Client: My target is a ubiquinone/menaquinone biosynthesis methyltransferase from Bacillaceae: MRKMVGAEFNELVAFFDGMARTKWLGAIHDTLKEKTGSWQDQDVLDVGCGTGRLLLRGADEAASLTGLDLSTEMIKASQQNFFYHEYSQKSEFIVGDACQLPFSSQQFDLVVSTCVMFLLPVPQEGIREMLRVTKQGGAIAMLNPSVKMSQQEAFQYCKNHGITGFEQTTMLKWANVSTKRHRYDEEGLRLLLQQEGAQDVEHHSVLEGLAMITYAKKR

The starting design is a 66-residue minibinder: MATPRELRRRAFLVLASQFAMMLGSDDDGDIFDELDALFDETDAANGGEAVYEDMALAALKFFRSR

Predicted starting complex, target first:
Amino acid sequence: MRKMVGAEFNELVAFFDGMARTKWLGAIHDTLKEKTGSWQDQDVLDVGCGTGRLLLRGADEAASLTGLDLSTEMIKASQQNFFYHEYSQKSEFIVGDACQLPFSSQQFDLVVSTCVMFLLPVPQEGIREMLRVTKQGGAIAMLNPSVKMSQQEAFQYCKNHGITGFEQTTMLKWANVSTKRHRYDEEGLRLLLQQEGAQDVEHHSVLEGLAMITYAKKR
Amino acid sequence: MATPRELRRRAFLVLASQFAMMLGSDDDGDIFDELDALFDETDAANGGEAVYEDMALAALKFFRSR
Repeated sequence: MRKMVGAEFNELVAFFDGMARTKWLGAIHDTLKEKTGSWQDQDVLDVGCGTGRLLLRGADEAASLTGLDLSTEMIKASQQNFFYHEYSQKSEFIVGDACQLPFSSQQFDLVVSTCVMFLLPVPQEGIREMLRVTKQGGAIAMLNPSVKMSQQEAFQYCKNHGITGFEQTTMLKWANVSTKRHRYDEEGLRLLLQQEGAQDVEHHSVLEGLAMITYAKKR
Repeated sequence: MATPRELRRRAFLVLASQFAMMLGSDDDGDIFDELDALFDETDAANGGEAVYEDMALAALKFFRSR
């Protein structure tokens, strides 16, 4: 495959790695890791892994860490990050499509996603793939914008919390795309997850209700 | 069951959303009908076998032309 616009792909990687390293999204990643409990001895998949920053949070304790992203350059960056932190031996990063996960059913103990599911035209189908590759009794966790999300609300949040510069830019861009894709209330997402075979659905509000982290068990 | 083409369309719309996040401005209205049409044009231009990088280039050009 010919690489036609390498500079633009490098900008994409830098932008999303920068976003993952913001205080606002970093705090959400910390909260998601906390809400999923111990990763000790677990096989963990991140769908839409970007540059691998979420997976790094559990890399010491997990048995294996797998990241999937559409972008070859994101995967390369994830591999470099895991090499730098000395976790290459237990990691695998795969260029792949979140709509058609290249994994067997019931392969992972925990499947997480923070940047893909709400962007899908039909998120139910992506959630189905997450649950398919999750083991019986395993879990999924995801970040989604809530129905309260708007660009105006995100800007007010930034004002109230002194968020400026690149931090603000990334949050407002995330908000803009979120308002044009899928946003959820808790009951609606619970019903969707239950319909797809999840149970014990729990939601945790982030960004003062503008987004939520959702955890569920595979029945 | 989704066809291979339907799966490629879904992947394209996710990719386009990511480019919209990086390169988009505060757009009026819903651009996803335009992105749907862009997928169809890109796939047809590539013999119904557009691969990820064909789609990424198309999305990039779309947002840069706005």

How does it sit?

Consultant: All structures and binding outcomes here are computed predictions, not measurements. The binder's first helix lies along target L70, L119, L120 and P121, and sets M21 and M22 against a largely hydrophobic patch around target F15 and F16. Its second helix meets target K180 and R181, and its third runs beside target V5, E8, F9 and E11.

Client: The first candidate has F32->W in helix 2 and L60->I in helix 3. F32 rests against target K180 and R181, L60 against target E8. Do these mutations sacrifice binding strength?

Consultant: No, predicted strength is preserved. Both keep their partners, and W32 adds a hydrogen bond to the target's K180 backbone. Only improvements carry forward, so the start remains the working design.

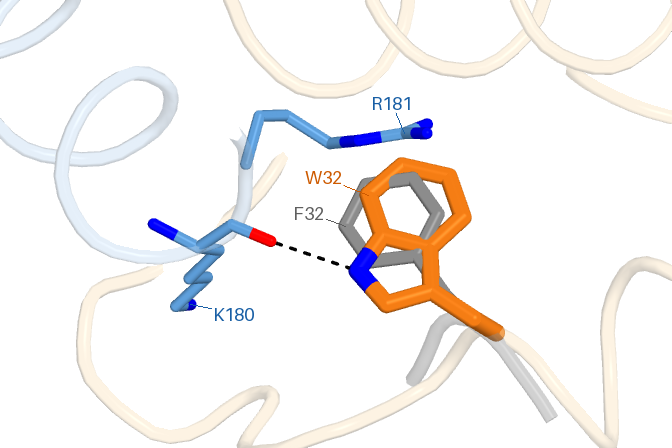
F32->W beside target K180 and R181, with the old side chain gray, the new one orange and target residues blue. These views use one predicted model apiece and draw its polar contacts as dashes; the text counts only contacts that most of the models share.

Client: F19 in helix 1 touches target L12, while loop residue D27 has no steady partner. Tell me if F19->M with D27->E compromises binding.

Consultant: No, modelled binding is intact. The methionine meets target F9 instead, and E27 stays free. One hydrophobic contact apparently replaces another.

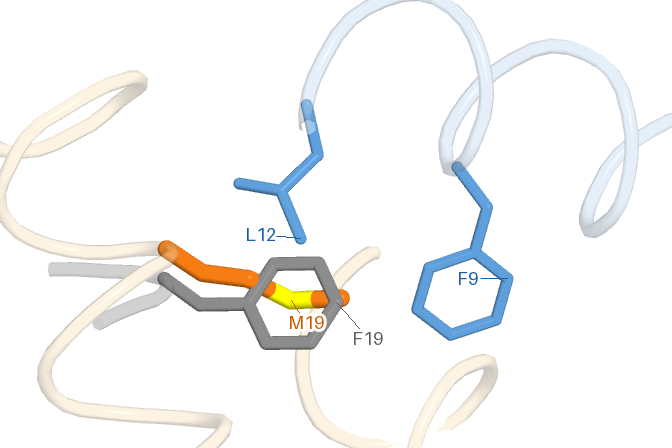
F19->M with target F9 and L12.

Client: Loop residue D26 grazes target Q151, N176 and K180, and R64 in helix 3 forms a salt bridge with target E11. Is the binder worse after D26->N and R64->H?

Consultant: No, it is predicted to bind about the same. N26 hydrogen-bonds to target Q151, while H64 loses the bridge and only brushes target E8. Gain and loss may cancel.

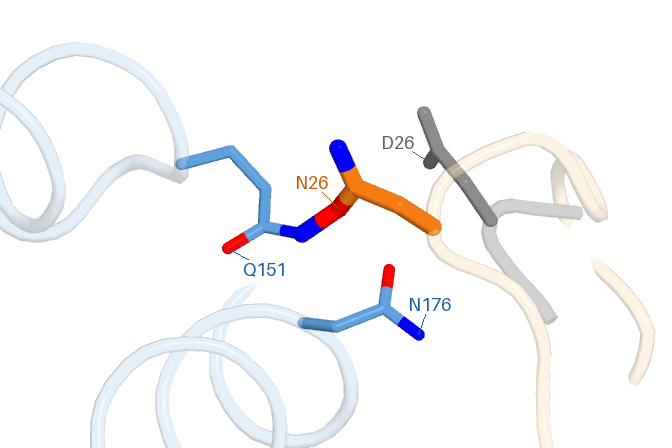
D26->N near target Q151 and N176.

Client: A11 in helix 1 contacts target L70. Which better describes the A11->F candidate, stronger or weaker?

Consultant: Neither; its computed binding is equivalent. F11 lies against target D97, whose charge an aromatic ring probably does little to satisfy.

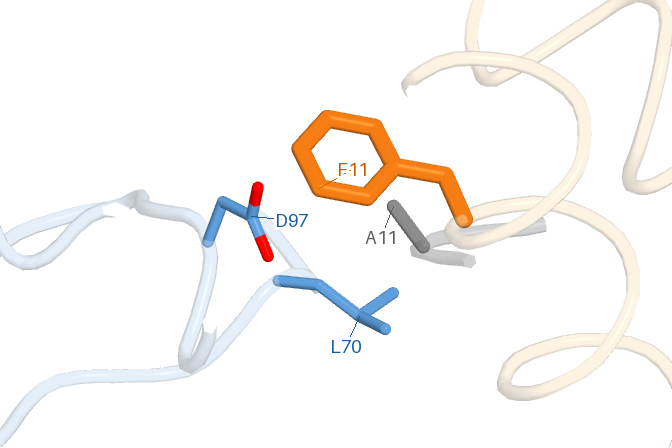
A11->F with target L70 and D97.

Client: In helix 3, Y52 touches target L70 and S71, and L57 touches target V5. Would you expect Y52->L with L57->E to destabilise the complex?

Consultant: No, expected stability stays the same. L52 turns to target F9, and E57 still reaches target V5. Binder V14 picks up target L70, perhaps covering for the tyrosine.

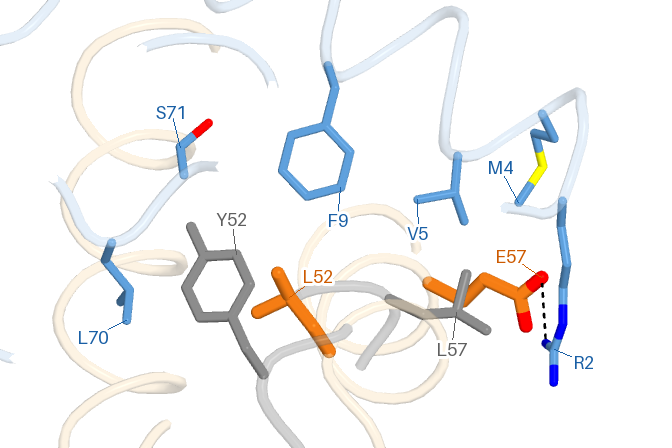
Y52->L and L57->E among target V5, F9, L70 and S71.

Client: S17 in helix 1 sits against target L119. Evaluate S17->M: better binder, worse, or equivalent?

Consultant: Equivalent, by prediction. M17 reaches target V177 as well as L119, but binder L13 loses target P121, which may offset that.

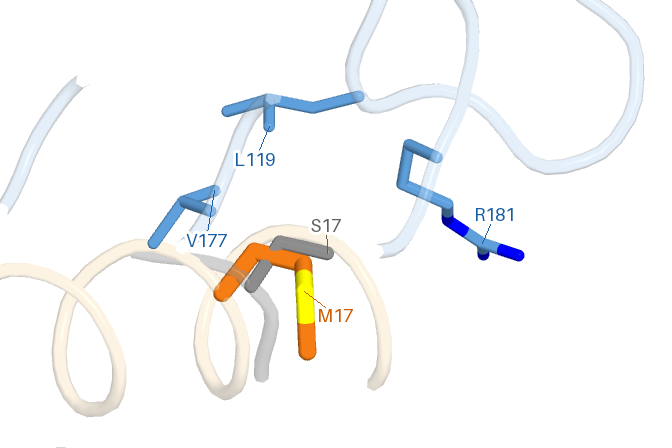
S17->M with target L119, V177 and R181.

Client: Loop residue V51 touches target M1, and L60 touches target E8. Does V51->P with L60->E sacrifice strength?

Consultant: No, computed strength holds. P51 has no lasting contact, and E60 sits near the like charges of target E8 and E11. The contacts don't explain why this is tolerated.

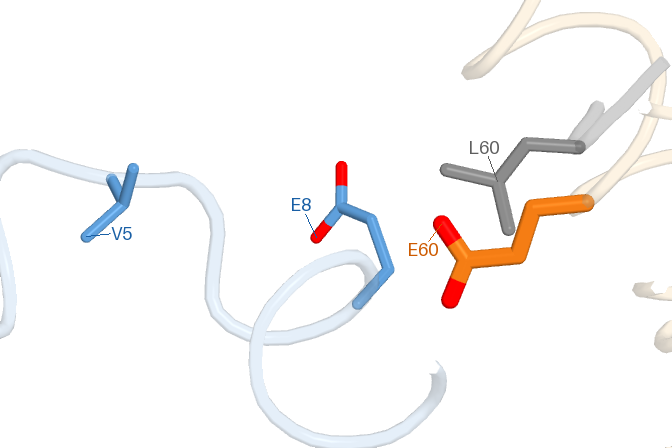
L60->E beside target V5 and E8.

Client: In helix 1, L7 leans on target Q100 and V14 on target L120. Tell me if L7->Q with V14->A compromises binding.

Consultant: No, predicted binding is intact. Q7 hydrogen-bonds to target Q100, and binder R10 gains a salt bridge to target D97, while A14 merely skims target L70. Polar gains may balance lost packing.

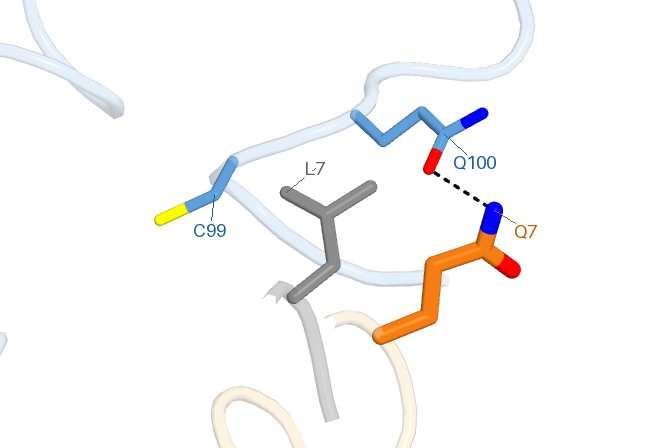
L7->Q with target C99 and Q100.

Client: V14 meets target L120, and M22, further along helix 1, meets target L12 and F15. Is the binder worse after V14->I and M22->D?

Consultant: Yes, it is predicted to bind worse, and both are dropped. No reliable bound arrangement emerges, so the new contacts are unknown. A charged aspartate facing a hydrophobic patch is a plausible cause, though the bulkier isoleucine could contribute.

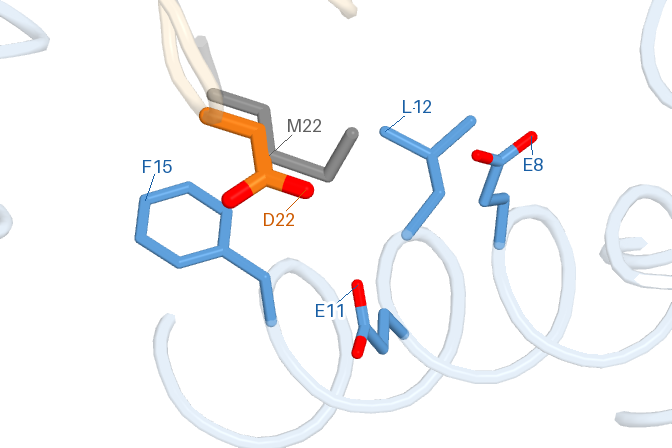
M22->D with target E8, E11, L12 and F15.

Client: L13 in helix 1 touches target P121, and D26 grazes target Q151, N176 and K180. Is L13->M with D26->N stronger or weaker than the working design?

Consultant: Neither; modelled binding is equivalent. M13 keeps the proline contact, and N26 again hydrogen-bonds to target Q151. That bond may be worth little more than one to water.

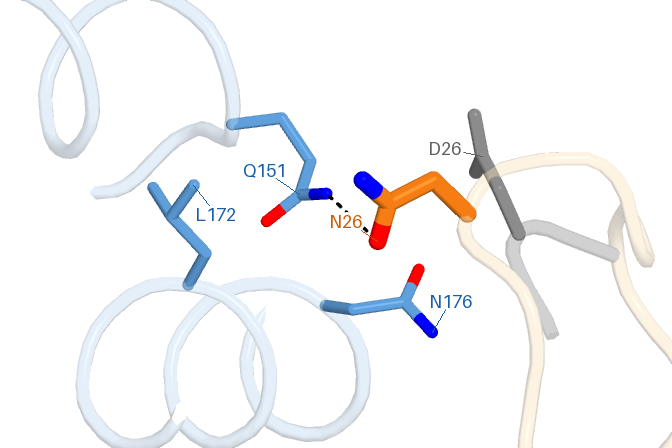
D26->N with target Q151, L172 and N176.

Client: L7 contacts target Q100, and A11 contacts target L70. Would you expect L7->Q with A11->R to destabilise the complex?

Consultant: No, the complex is predicted to be stabilised, and this becomes the working design. R11 keeps target L70 and forms a salt bridge with target D97, as binder R10 now does too. Q7 and R11 both hydrogen-bond to target Q100. Charge pairing may supply what phenylalanine at 11 lacks, although no candidate isolates the arginine.

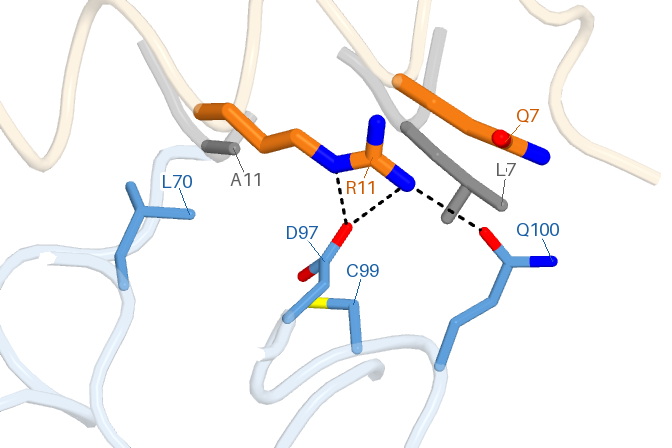
A11->R and L7->Q with target L70, D97, C99 and Q100.

Client: A20 in helix 1 hardly reaches target V177, and D54 in helix 3 has no steady partner. Evaluate A20->M with D54->Q: better, worse, or equivalent?

Consultant: A better binder, by prediction, so both join the working design. M20 lies against target V177 and K180, while Q54 remains unengaged. The longer side chain plausibly fills vacant space, but removing the charge at 54 may also matter.

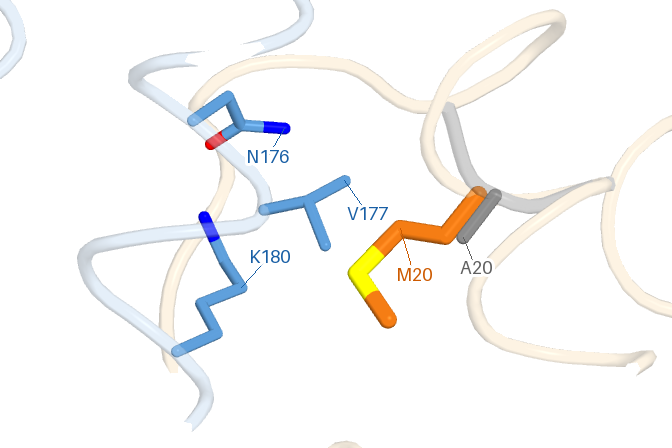
A20->M near target N176, V177 and K180.

Client: F32 still rests against target K180 and R181. Does F32->D sacrifice strength?

Consultant: No, predicted strength improves, and the mutation is kept. D32 forms a salt bridge with target R181, which also gains a hydrogen bond from binder S17, although binder F19 loses contact with target F9. This basic patch seems to prefer an opposite charge to either phenylalanine or tryptophan.

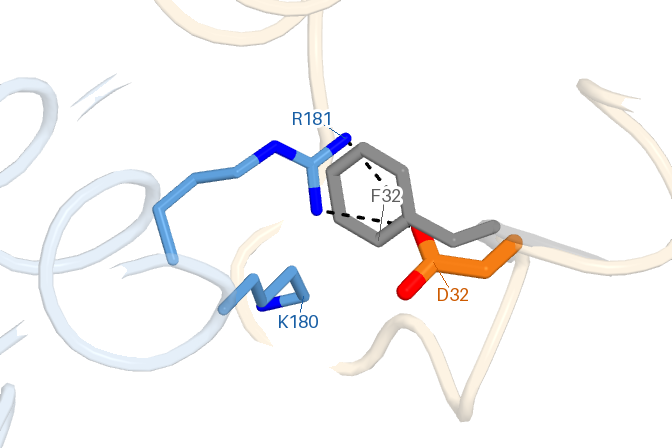
F32->D beside target K180 and R181.

Client: S17 now touches target L119 and R181, and D26 touches target Q151. Tell me if S17->W with D26->T compromises binding.

Consultant: No, computed binding is about the same, so the working design stands. W17 covers target V177, K180 and R181, and T26 meets target Q151 and N176. The added packing may only repay the serine's lost contacts.

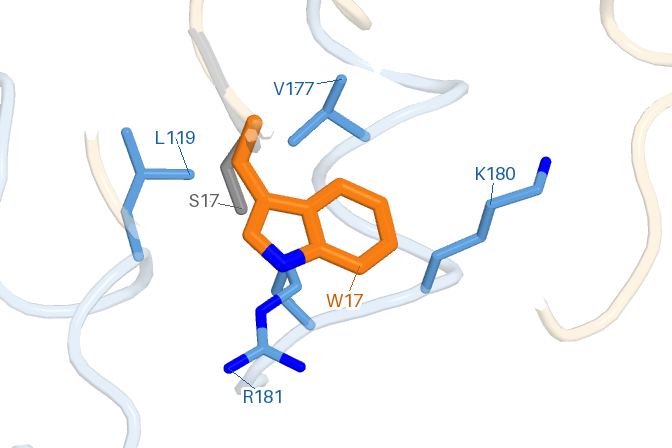
S17->W with target L119, V177, K180 and R181.

Client: Q7 lies against target Q100, and M20 against target V177 and K180. Is the binder worse after Q7->V and M20->V?

Consultant: Yes, it is expected to bind worse, so neither is kept. V7 still touches target Q100, while V20 retains target V177 but loses K180. Shorter reach at 20 could explain it, as could the loss of a polar group at 7.

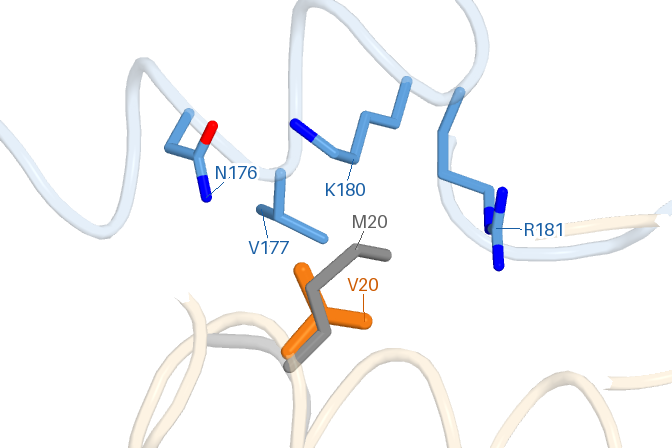
M20->V with target N176, V177, K180 and R181.

Client: In helix 1, L15 has no steady partner and F19 touches target L12. Which describes L15->I with F19->V, stronger or weaker?

Consultant: Stronger, as modelled, and both enter the working design. I15 reaches target L70, V19 only brushes target L12, and binder L60 leaves target E8. The new hydrophobic contact may outweigh those losses, but the two mutations' effects can't be separated.

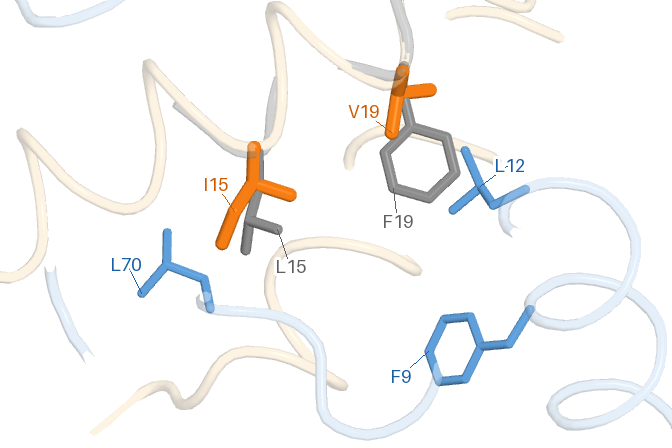
F19->V and L15->I with target F9, L12 and L70.

Client: R10 in helix 1 bridges to target D97 and E125 and touches target C99 and P121. A56 in helix 3 meets target F9. Would you expect R10->V with A56->V to destabilise the complex?

Consultant: No, predicted stability is about the same, and the working design stands. V56 keeps target F9, V10 keeps only target P121, and binder I15 loses target L70. The contacts don't explain why these losses cost so little.

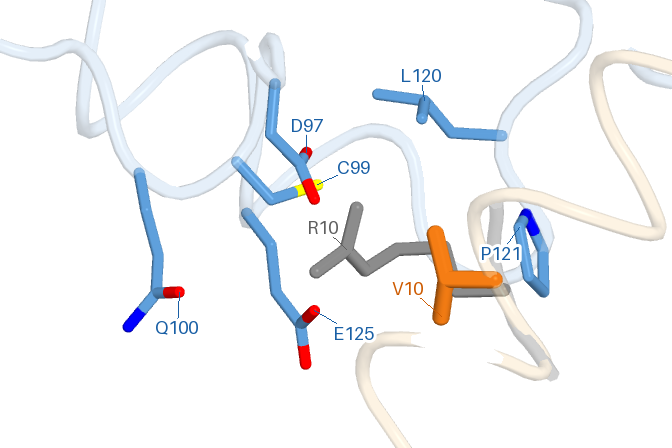
R10->V with target D97, C99, P121 and E125.

Client: R64 now pairs with target E8 and E11. Evaluate R64->K: better, worse, or equivalent?

Consultant: Equivalent in the predictions, so arginine stays. K64 makes both salt bridges, suggesting that either positive side chain serves.

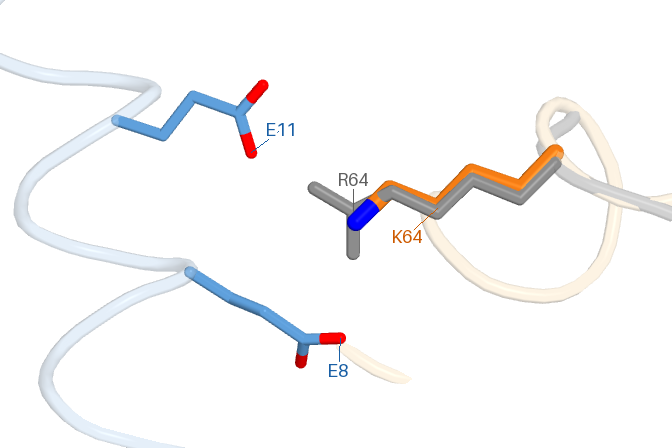
R64->K beside target E8 and E11.

Client: Which design is best overall?

Consultant: The one carrying L7->Q, A11->R, L15->I, F19->V, A20->M, F32->D and D54->Q. It is predicted to bind far better than the start, with a confidently modelled interface: MATPREQRRRRFLVIASQVMMMLGSDDDGDIDDELDALFDETDAANGGEAVYEQMALAALKFFRSR

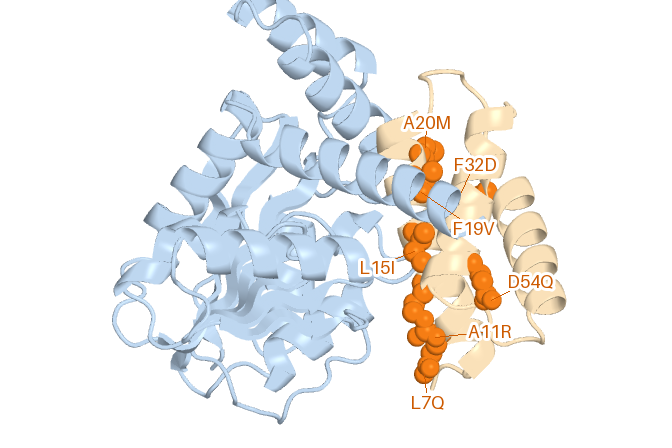
The whole final complex, with the target pale blue, the binder pale orange and side chains that differ from the start as orange spheres.

Client: What does this target want from a binder?

Consultant: The predictions favor a first helix that carries most of the interface. At one end, polar Q7 and positive R11 suit target Q100 and D97. Hydrophobic side chains follow: V14 on target L119 and L120, I15 on target L70, a long M20 across target V177 and K180, and M21 and M22 on the patch around target L12, F15 and F16. Support for positions 7, 11, 15 and 20 comes from paired mutations, and for M21 from contacts alone. The clearest single preference is an acidic residue at 32, facing target R181.

They disfavor aspartate at 22 combined with isoleucine at 14, and valines together at 7 and 20. Extra bulk at 17, a loop hydrogen bond at 26 and the changes at 52, 56, 57, 60 and 64 bring no predicted gain in the combinations tried.